Shaping a minibinder against an activator of Hsp90

A phenylalanine on an exposed strand is the landmark of this site, flanked by loops that offer a tryptophan, prolines and plenty of charge. It belongs to our target, Activator of Hsp90 ATPase homolog 1-like protein. Every structure and outcome you will hear about was computed, with binding judged from predicted interfaces and never measured.

The target sequence was: MEIPNITRHLQVPVPPDQAYTKFVYEINEWWPKAYTWSGEKLLNFRIHPAVNGLCTETGPNEFRCDWGRVIYITEGESIAFLWQIGPDRTPEPDPDKASEVFLHFFKESDQKTRIDFGHRHFARHGQKGGWYREAMNNPEGWDFILDKFIQYCSA

The 68-residue starting binder was: MEELLKEYALKALSNGKKVVIVGIQKLFEDDDGLITFKIEYKVEDLPDKDEVYEMLIRVDSENKVKFF

Predicted starting complex, target first:
């Protein structure tokens, strides 16, 4: 049985270059700390904005763990990265077993951006891929995370 | 405790690859008794088999593993 992608369409009240900047360069400001390994002790949460750039969390006692890797980027317009977090919320160091997250930023008006968000290839996570997709598709998954982003853009 | 953490980490990380645990470090204990450990490991079947990766595991007062 094929595991369907997750897709979402967002609107944020900023121009596309600002929406892109807020998502990619300012992710540490809005990503929910409860959705990190370090939790409230998180020190940094970062996307390196270049092809092969690591998506990385740092925490106490020099903890460092990669949660993704950029595979495609067009500055101001789009980004895709491997999602290297497995079904049990454990890191997945093997890029062949990672799913993929992608975003495209479109101008809707001078002060409004439409964003197409997707998460695909859940089957790469193994036998729990379908369960993982359903977990991320629930209100506590991407909807919760993306709502924090929308709130950040609206502040 | 160390054997529990190794077994859990190996089970969670062994998604078709050979994983070797190379370090375990207690980091801190929260007010509710959760203890956070840092696990260091290698993945022998990856191109850089010598790279050390890290993960965190939380354990409650009943020695049960918790995630957040």
């Amino acid at each position: 049985m094929e595991i369907p992608n997750i897709t979402r369409h967002l609107q944020v009240p900023v121009p596309p270059d600002q929406a892109y900047t807020k998502f990619v360069y300012e992710i540490n400001e809005w990503w929910p700390k409860a959705y990190t390994w370090s939790g409230e002790k998180l020190l940094n949460f970062r996307i390196h904005p270049a092809v092969n750039g690591l998506c990385t969390e740092t925490g106490p006692n020099e903890f460092r763990c990669d949660w993704g890797r950029v595979i495609y980027i067009t500055e101001g317009e789009s980004i895709a990265f491997l999602w290297q977090i497995g079904p049990d919320r454990t890191p997945e160091p093997d890029p062949d077993k990672a799913s993929e997250v992608f975003l495209h930023f479109f101008k809707e008006s001078d002060q409004k951006t439409r964003i197409d968000f997707g998460h695909r290839h859940f089957a790469r996570h193994g036998q729990k891929g379908g369960w993982y997709r359903e977990a991320m598709n629930n209100p506590e998954g991407w909807d919760f995370i993306l709502d924090k982003f929308i709130q950040y853009c609206s502040a | 405790m160390e054997e529990l953490l190794k077994e859990y980490a190996l089970k969670a990380l062994s998604n078709g690859k050979k994983v070797v645990i190379v370090g375990i470090q207690k980091l801190f204990e929260d007010d509710d008794g959760l203890i956070t450990f840092k696990i260091e490991y290698k993945v022998e079947d990856l191109p850089d088999k010598d790279e050390v990766y890290e993960m965190l595991i939380r354990v409650d007062s009943e020695n049960k593993v918790k995630f957040f």

A script chose the substitutions, always in the binder, and each design was built on and compared with the best design so far.

We began with F28E+L46F. The binder's Phe28, on its first strand, lay against the target's Lys41 and Pro60, and its loop residue Leu46 against Pro93 and Asp94. The pair was predicted to diminish binding sharply. No reliable complex emerged, and either substitution could have been responsible.

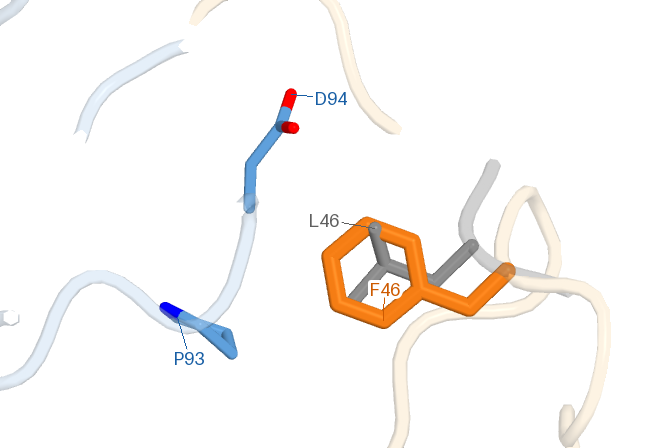
L46F beside the target's Pro93 and Asp94, with the old side chain gray, the new one orange and target residues blue. Dashes in these pictures mark polar contacts in a single prediction; the description keeps to bonds found in a majority of the models.

Next came L27Y+F28E+Y41D+Y53N. Alongside Phe28, the binder's Leu27 touched the target's Asn61, while Tyr41 and Tyr53, on the second and third strands, rested on its Pro93. This was a far poorer predicted binder, with no dependable placement. Aromatic rings stack well on proline, so removing them may have contributed.

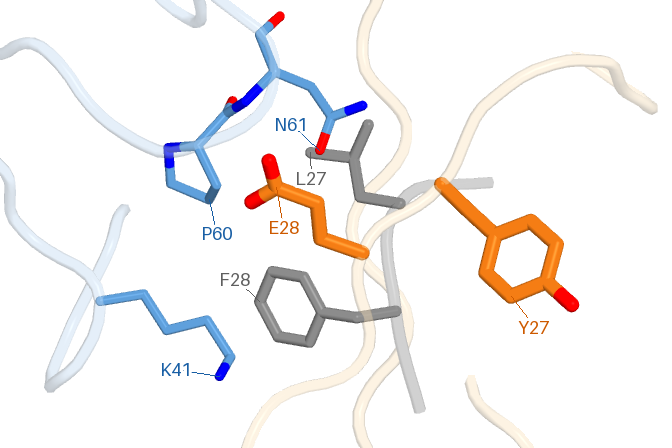
F28E and L27Y, overlaid on the earlier pose, near the target's Lys41, Pro60 and Asn61.

E54I stood alone. Glu54, on the binder's third strand, leaned on the target's Phe63, our landmark, and hydrogen-bonded to the backbone of Arg64. Predicted binding fell steeply, and the pose became uncertain. Isoleucine has no polar group to offer, suggesting that the hydrogen bond mattered more than a greasier neighbor for Phe63.

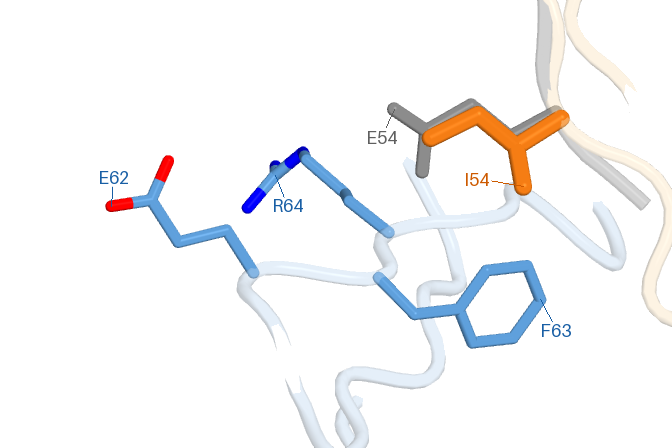
E54I, overlaid on the earlier pose, near the target's Glu62, Phe63 and Arg64.

F28D changed only the ring lying on the target's Lys41 and Pro60. It was predicted to diminish binding, and gave no trustworthy pose. Although an acid might seem a natural partner for lysine, this patch probably wanted nonpolar cover for the proline and the lysine's carbon chain.

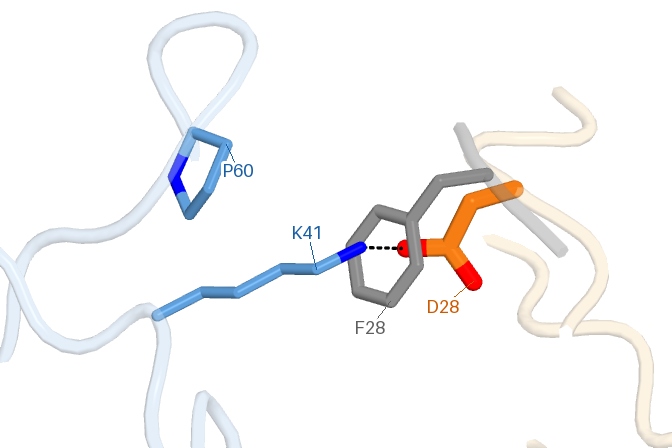
F28D beside the target's Lys41 and Pro60.

I24V+E54Q combined a first-strand residue lacking any steady target contact with the glutamate beside the target's Phe63 and Arg64. The result was a better predicted binder, and we carried both substitutions forward. Val24 stayed off the interface, while Gln54 kept the glutamate's contacts. A neutral amide may suit a backbone partner better, particularly near the target's acidic Glu62, though Val24 could also have helped.

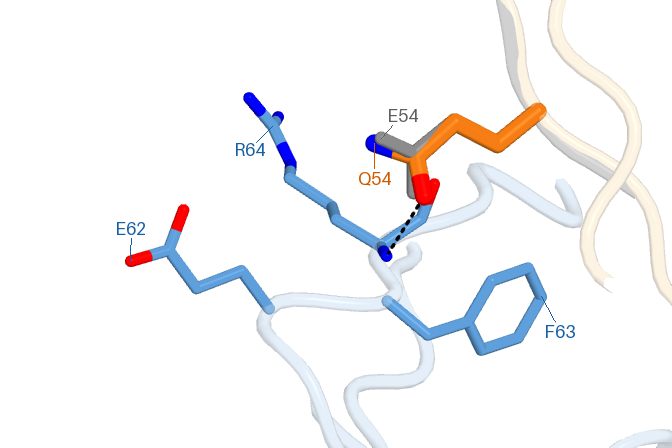
E54Q beside the target's Glu62, Phe63 and Arg64.

In Q25F+L46P, the binder's Gln25 had grazed the target's Asn61, and Leu46 had covered Pro93 and Asp94. The design was predicted to diminish binding greatly. Proline may have distorted the binder's loop, but without a credible complex that remained a guess.

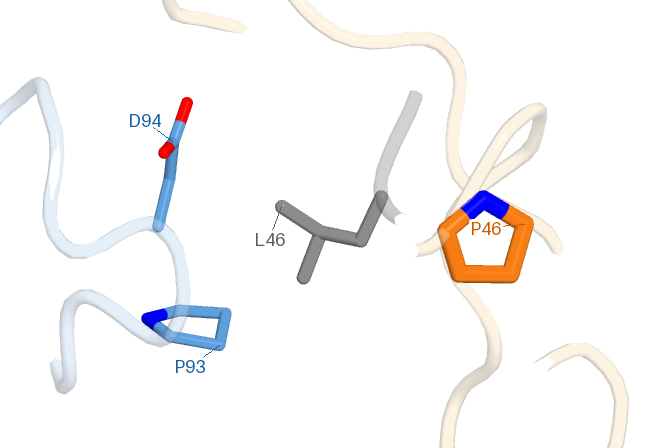
L46P, overlaid on the earlier pose, near the target's Pro93 and Asp94.

F28K+F68N replaced the ring on the target's Lys41 and Pro60 and the binder's last residue, which brushed the target's Arg89. It proved a much poorer predicted binder and could not be placed reliably. Losing nonpolar cover at position 28 was again a plausible cause.

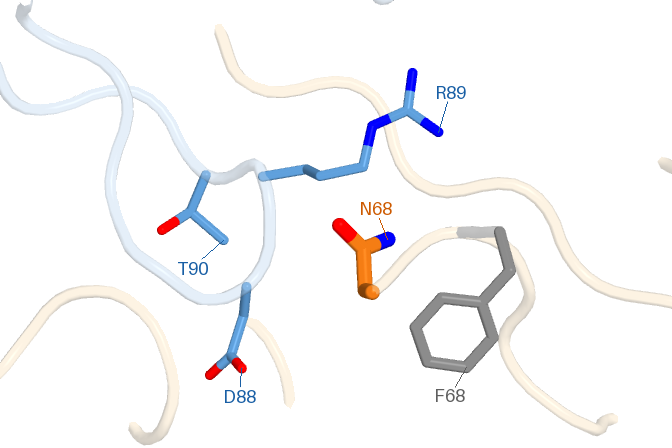
F68N, overlaid on the earlier pose, near the target's Asp88, Arg89 and Thr90.

Then came K38R+L46N+Y53V+L56I. The binder's second-strand Lys38 bonded to the target's Asn61 backbone and touched Phe63. Its Leu46 and Tyr53 met the target's Pro93, and its third-strand Leu56 sat against Trp37 and Phe63. Predicted binding dropped heavily, leaving no convincing pose and no way to apportion blame.

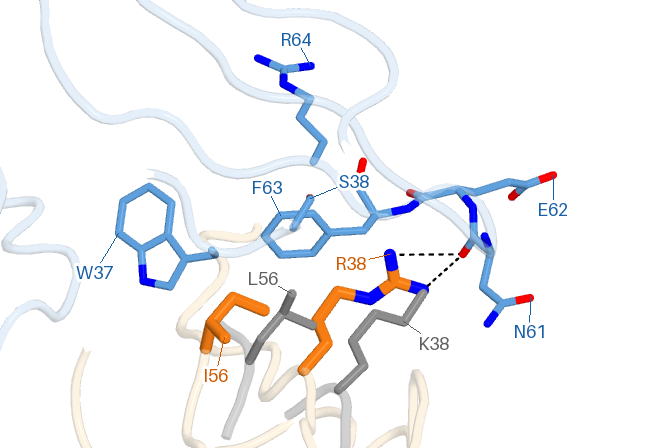
L56I and K38R near the target's Trp37, Asn61 and Phe63.

A12V+D30E+L46I+L56F altered those same leucines, plus the binder's helical Ala12 and first-strand Asp30, which skimmed the target's Thr90 and Lys41 respectively. This was a far poorer predicted binder, its placement unresolved. Phenylalanine might have crowded the target's Trp37 and Phe63, but it was never tested alone.

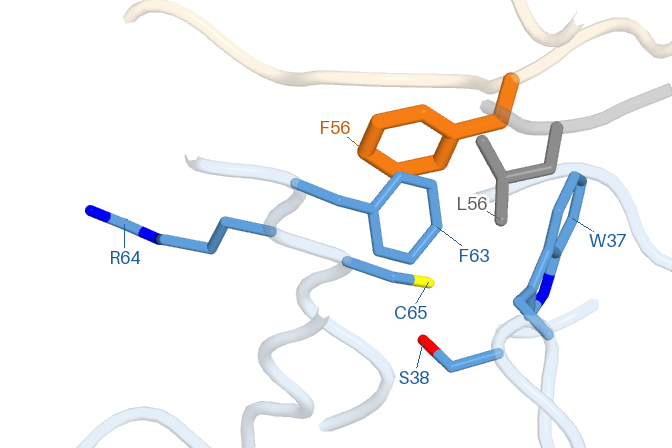
L56F near the target's Trp37, Phe63 and Cys65.

With K17R+K38S we turned to two binder lysines. Lys17, in a loop, formed a salt bridge with the target's Glu92 at this stage, and Lys38 reached Asn61 and Phe63. The substitutions were predicted to diminish binding severely, and no clear pose formed. Serine was probably too short to reach the backbone as lysine had.

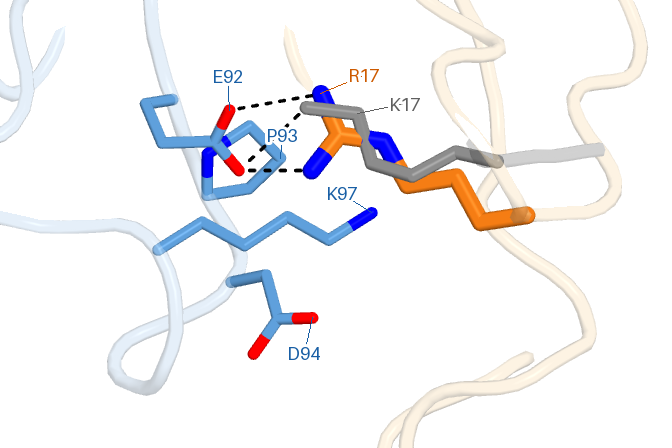
K17R near the target's Glu92, Asp94 and Lys97.

E51Y+Y53R changed a binder loop glutamate with no lasting target contact and the tyrosine on the target's Pro93. The pair was predicted to boost binding and became the best design so far. Tyr51 hydrogen-bonded to the target's Arg64 and Asp66, and Arg53 still lay on Pro93. The binder's Gln54 also gained a bond to the target's Glu62 backbone, and its Asn15 settled against Lys97. The tyrosine's new bonds were the likeliest explanation, though the substitutions came together.

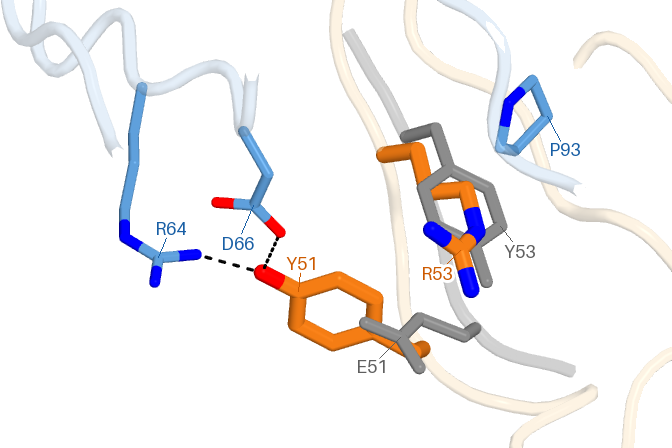
E51Y and Y53R beside the target's Arg64, Asp66 and Pro93.

Y51E+Q54E put glutamates where the binder's Tyr51 bonded to the target's Arg64 and Asp66 and its Gln54 to the Glu62 and Arg64 backbone. That made a much poorer predicted binder. Glu51 lost steady contact, Glu54 lost the Glu62 bond, and the binder's Asn15 lost its backbone bond to the target's Lys97. This acid-bearing strand seemed to prefer neutral hydrogen-bond donors.

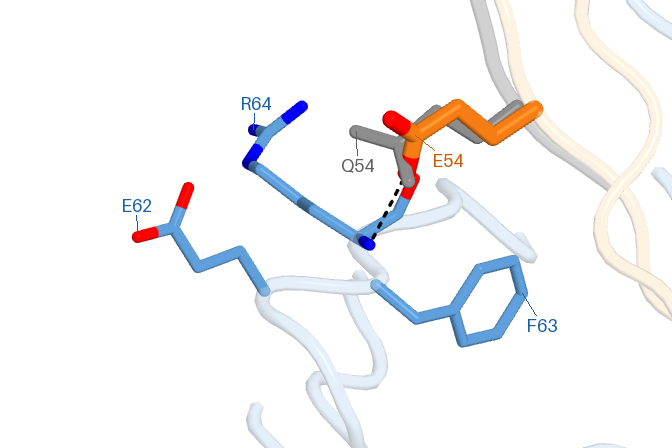
Q54E beside the target's Glu62, Phe63 and Arg64.

L56P+R58K involved the binder's third strand, where Leu56 touched the target's Trp37 and Phe63, and Arg58 bonded to the Trp37 backbone. Predicted binding was essentially unchanged, so neither was kept. Pro56 additionally reached the target's Pro91, while Lys58 only brushed Trp37. A gain and a loss may have cancelled.

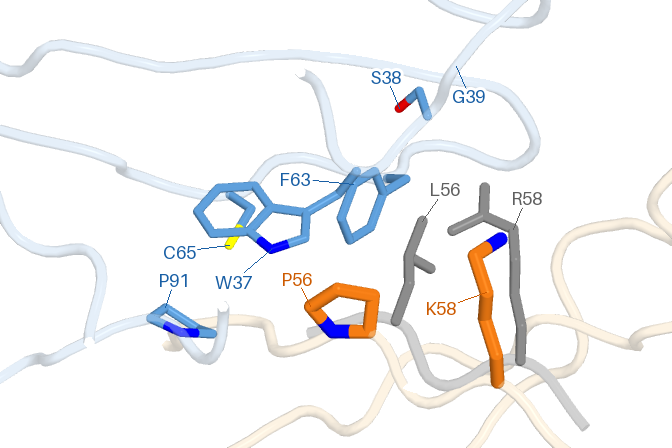
L56P and R58K near the target's Trp37, Phe63 and Pro91.

L56P then appeared by itself, replacing the leucine against the target's Trp37 and Phe63. It was predicted to boost binding, and we kept it. Pro56 again met Trp37, Phe63 and Pro91. The binder's Leu27 now made a backbone bond to the target's Asn61 and touched Phe63, and its Phe28 reached Ser38. The compact ring probably let the surfaces nest more closely. By comparison, R58K had evidently offset that benefit in the previous design.

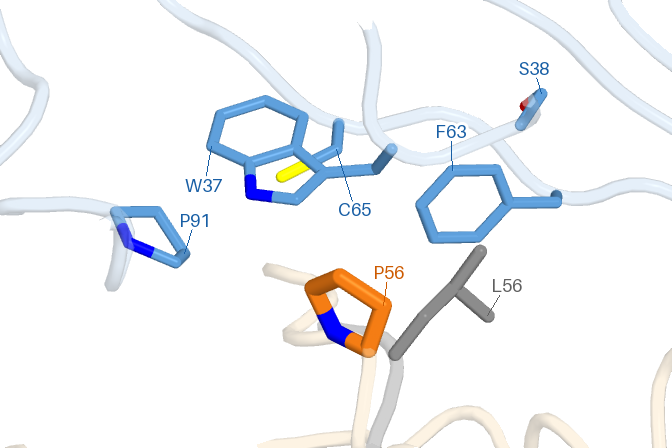
L56P among the target's Trp37, Phe63 and Pro91.

M55R changed the neighboring binder methionine, which lay on the target's Thr90 and Pro91. This design was a far poorer predicted binder. Arg55 touched the same residues, so the contacts did not explain it. Perhaps burying a charge there was costly.

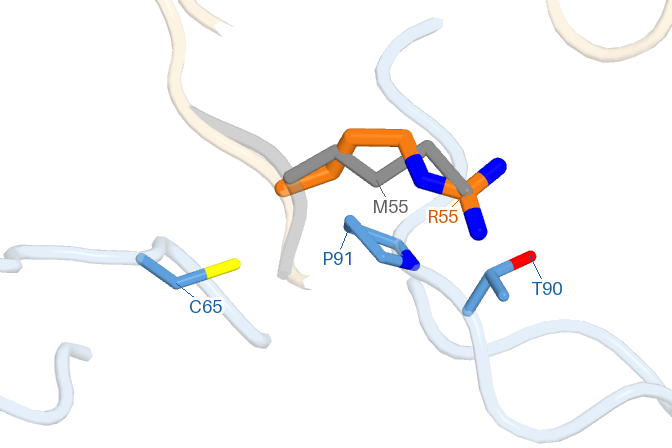
M55R beside the target's Cys65, Thr90 and Pro91.

In K17R+K26E, the binder's Lys17 had by now paired with the target's Asp94, and its first-strand Lys26 grazed Asn61. The design was about equal as a predicted binder and was set aside. Arg17 bridged to the target's Asp96 as well as Asp94, while Glu26 stayed marginal. The added salt bridge brought no evident net gain.

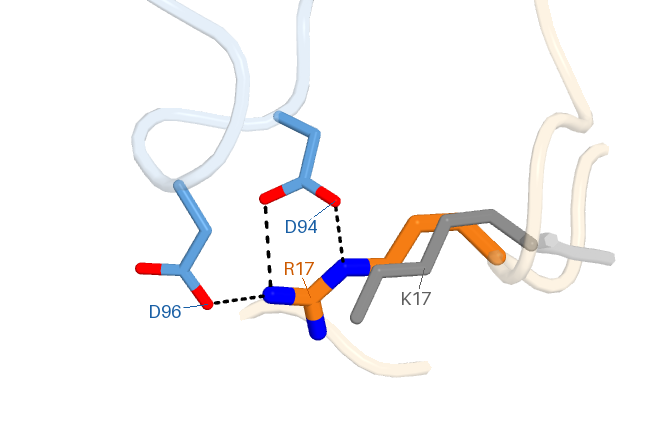
K17R beside the target's Asp94 and Asp96.

L27V+L46G+R53V+M55L shortened or reshaped the binder's Leu27, at the target's Asn61 and Phe63, its Leu46 and Arg53, at Pro93, and its Met55, at Thr90 and Pro91. The combination was predicted to diminish binding drastically, with no believable pose. It probably stripped away too much packing at once.

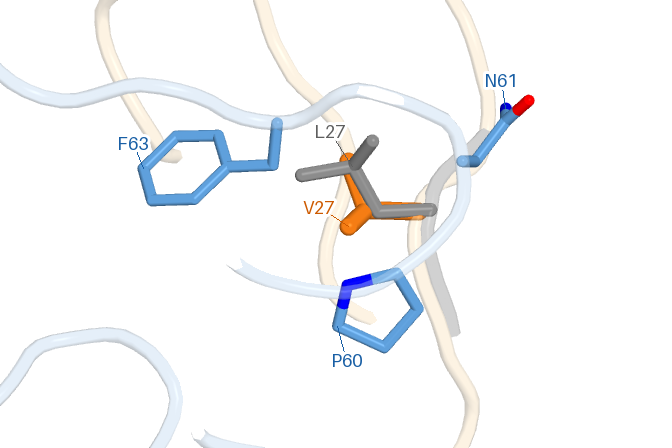
L27V near the target's Pro60, Asn61 and Phe63.

Now consider A12K+K17R+T36V+F67P. The binder's Ala12 skimmed the target's Thr90, Lys17 paired with Asp94, second-strand Thr36 had no steady partner, and Phe67, near the chain's end, rested on Asp88. This was a better predicted binder, and all four were carried forward. Lys12 formed a salt bridge with the target's Asp88, which Pro67 now scarcely touched. Arg17 bridged Asp94 and Asp96, although close to the target's like-charged Lys97, and Val36 stayed clear. Positive charge plausibly suited this acidic loop, but no single substitution could claim the gain.

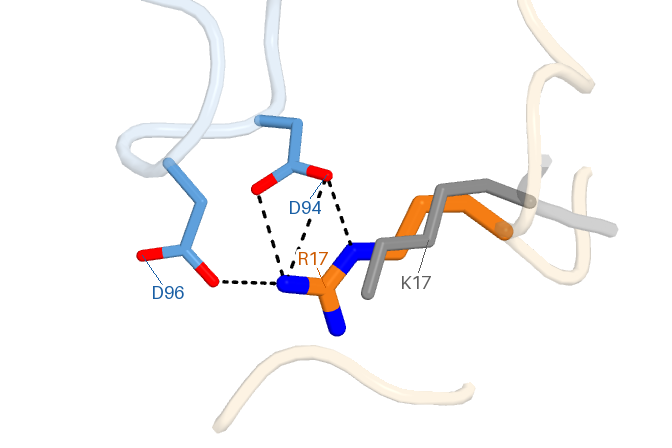
K17R with the target's Asp94 and Asp96.

F28L+Q54Y replaced the binder's ring on the target's Ser38, Lys41 and Pro60, and its amide bonded to the Glu62 and Arg64 backbone. The pair was predicted to diminish binding. Leu28 no longer reached Ser38, and Tyr54 lay against Phe63 and Arg64 without the backbone bonds. Either loss could have mattered.

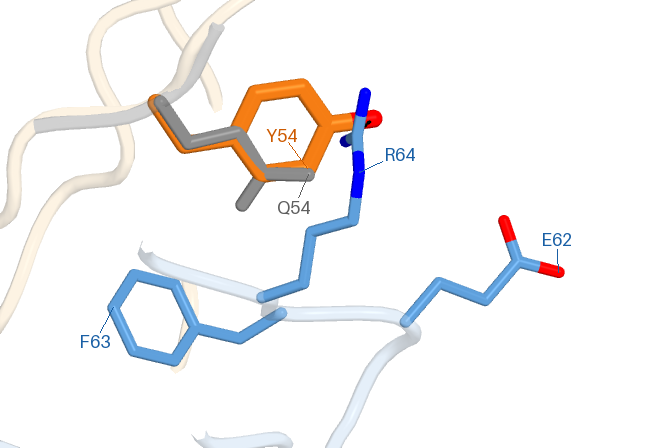
Q54Y beside the target's Glu62, Phe63 and Arg64.

The best design overall therefore carried A12K+K17R+I24V+T36V+E51Y+Y53R+E54Q+L56P+F67P. It was a far better predicted binder than the start, with a confidently modelled interface.

Its sequence was: MEELLKEYALKKLSNGRKVVIVGVQKLFEDDDGLIVFKIEYKVEDLPDKDYVRQMPIRVDSENKVKPF

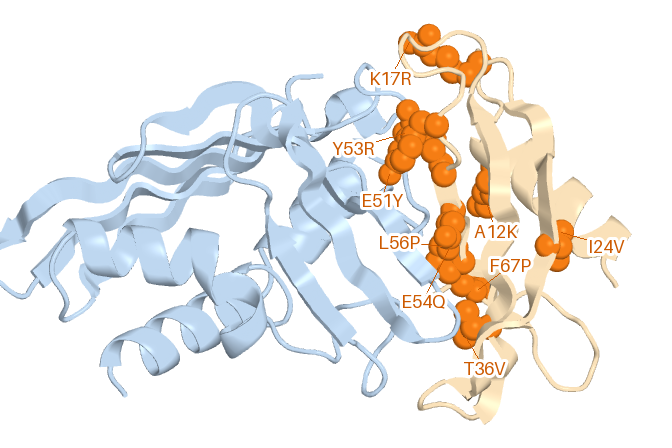
The whole final complex, with the target pale blue, the binder pale orange and side chains that differ from the start as orange spheres.

So what did this target want? Along its strand around Phe63, the predictions favored hydrogen bonding, with glutamine at binder position 54 and lysine at 38 reaching the backbone, and tyrosine at 51 reaching Asp66. Beside that, they favored snug nonpolar packing: proline at binder position 56 against the target's Trp37, Phe63 and Pro91, methionine at 55 on Thr90 and Pro91, and phenylalanine at 28 on Lys41 and Pro60. For the target's acidic loop, they leaned toward positive side chains at binder positions 12 and 17, though that evidence came from combined substitutions.

The predictions argued against charge at binder positions 28 and 55, and against giving up the backbone bonds at 54. Every design that replaced the binder's Leu46 was also a much poorer predicted binder, always with other substitutions present, so the cautious reading was to keep that leucine on the target's proline-rich loop.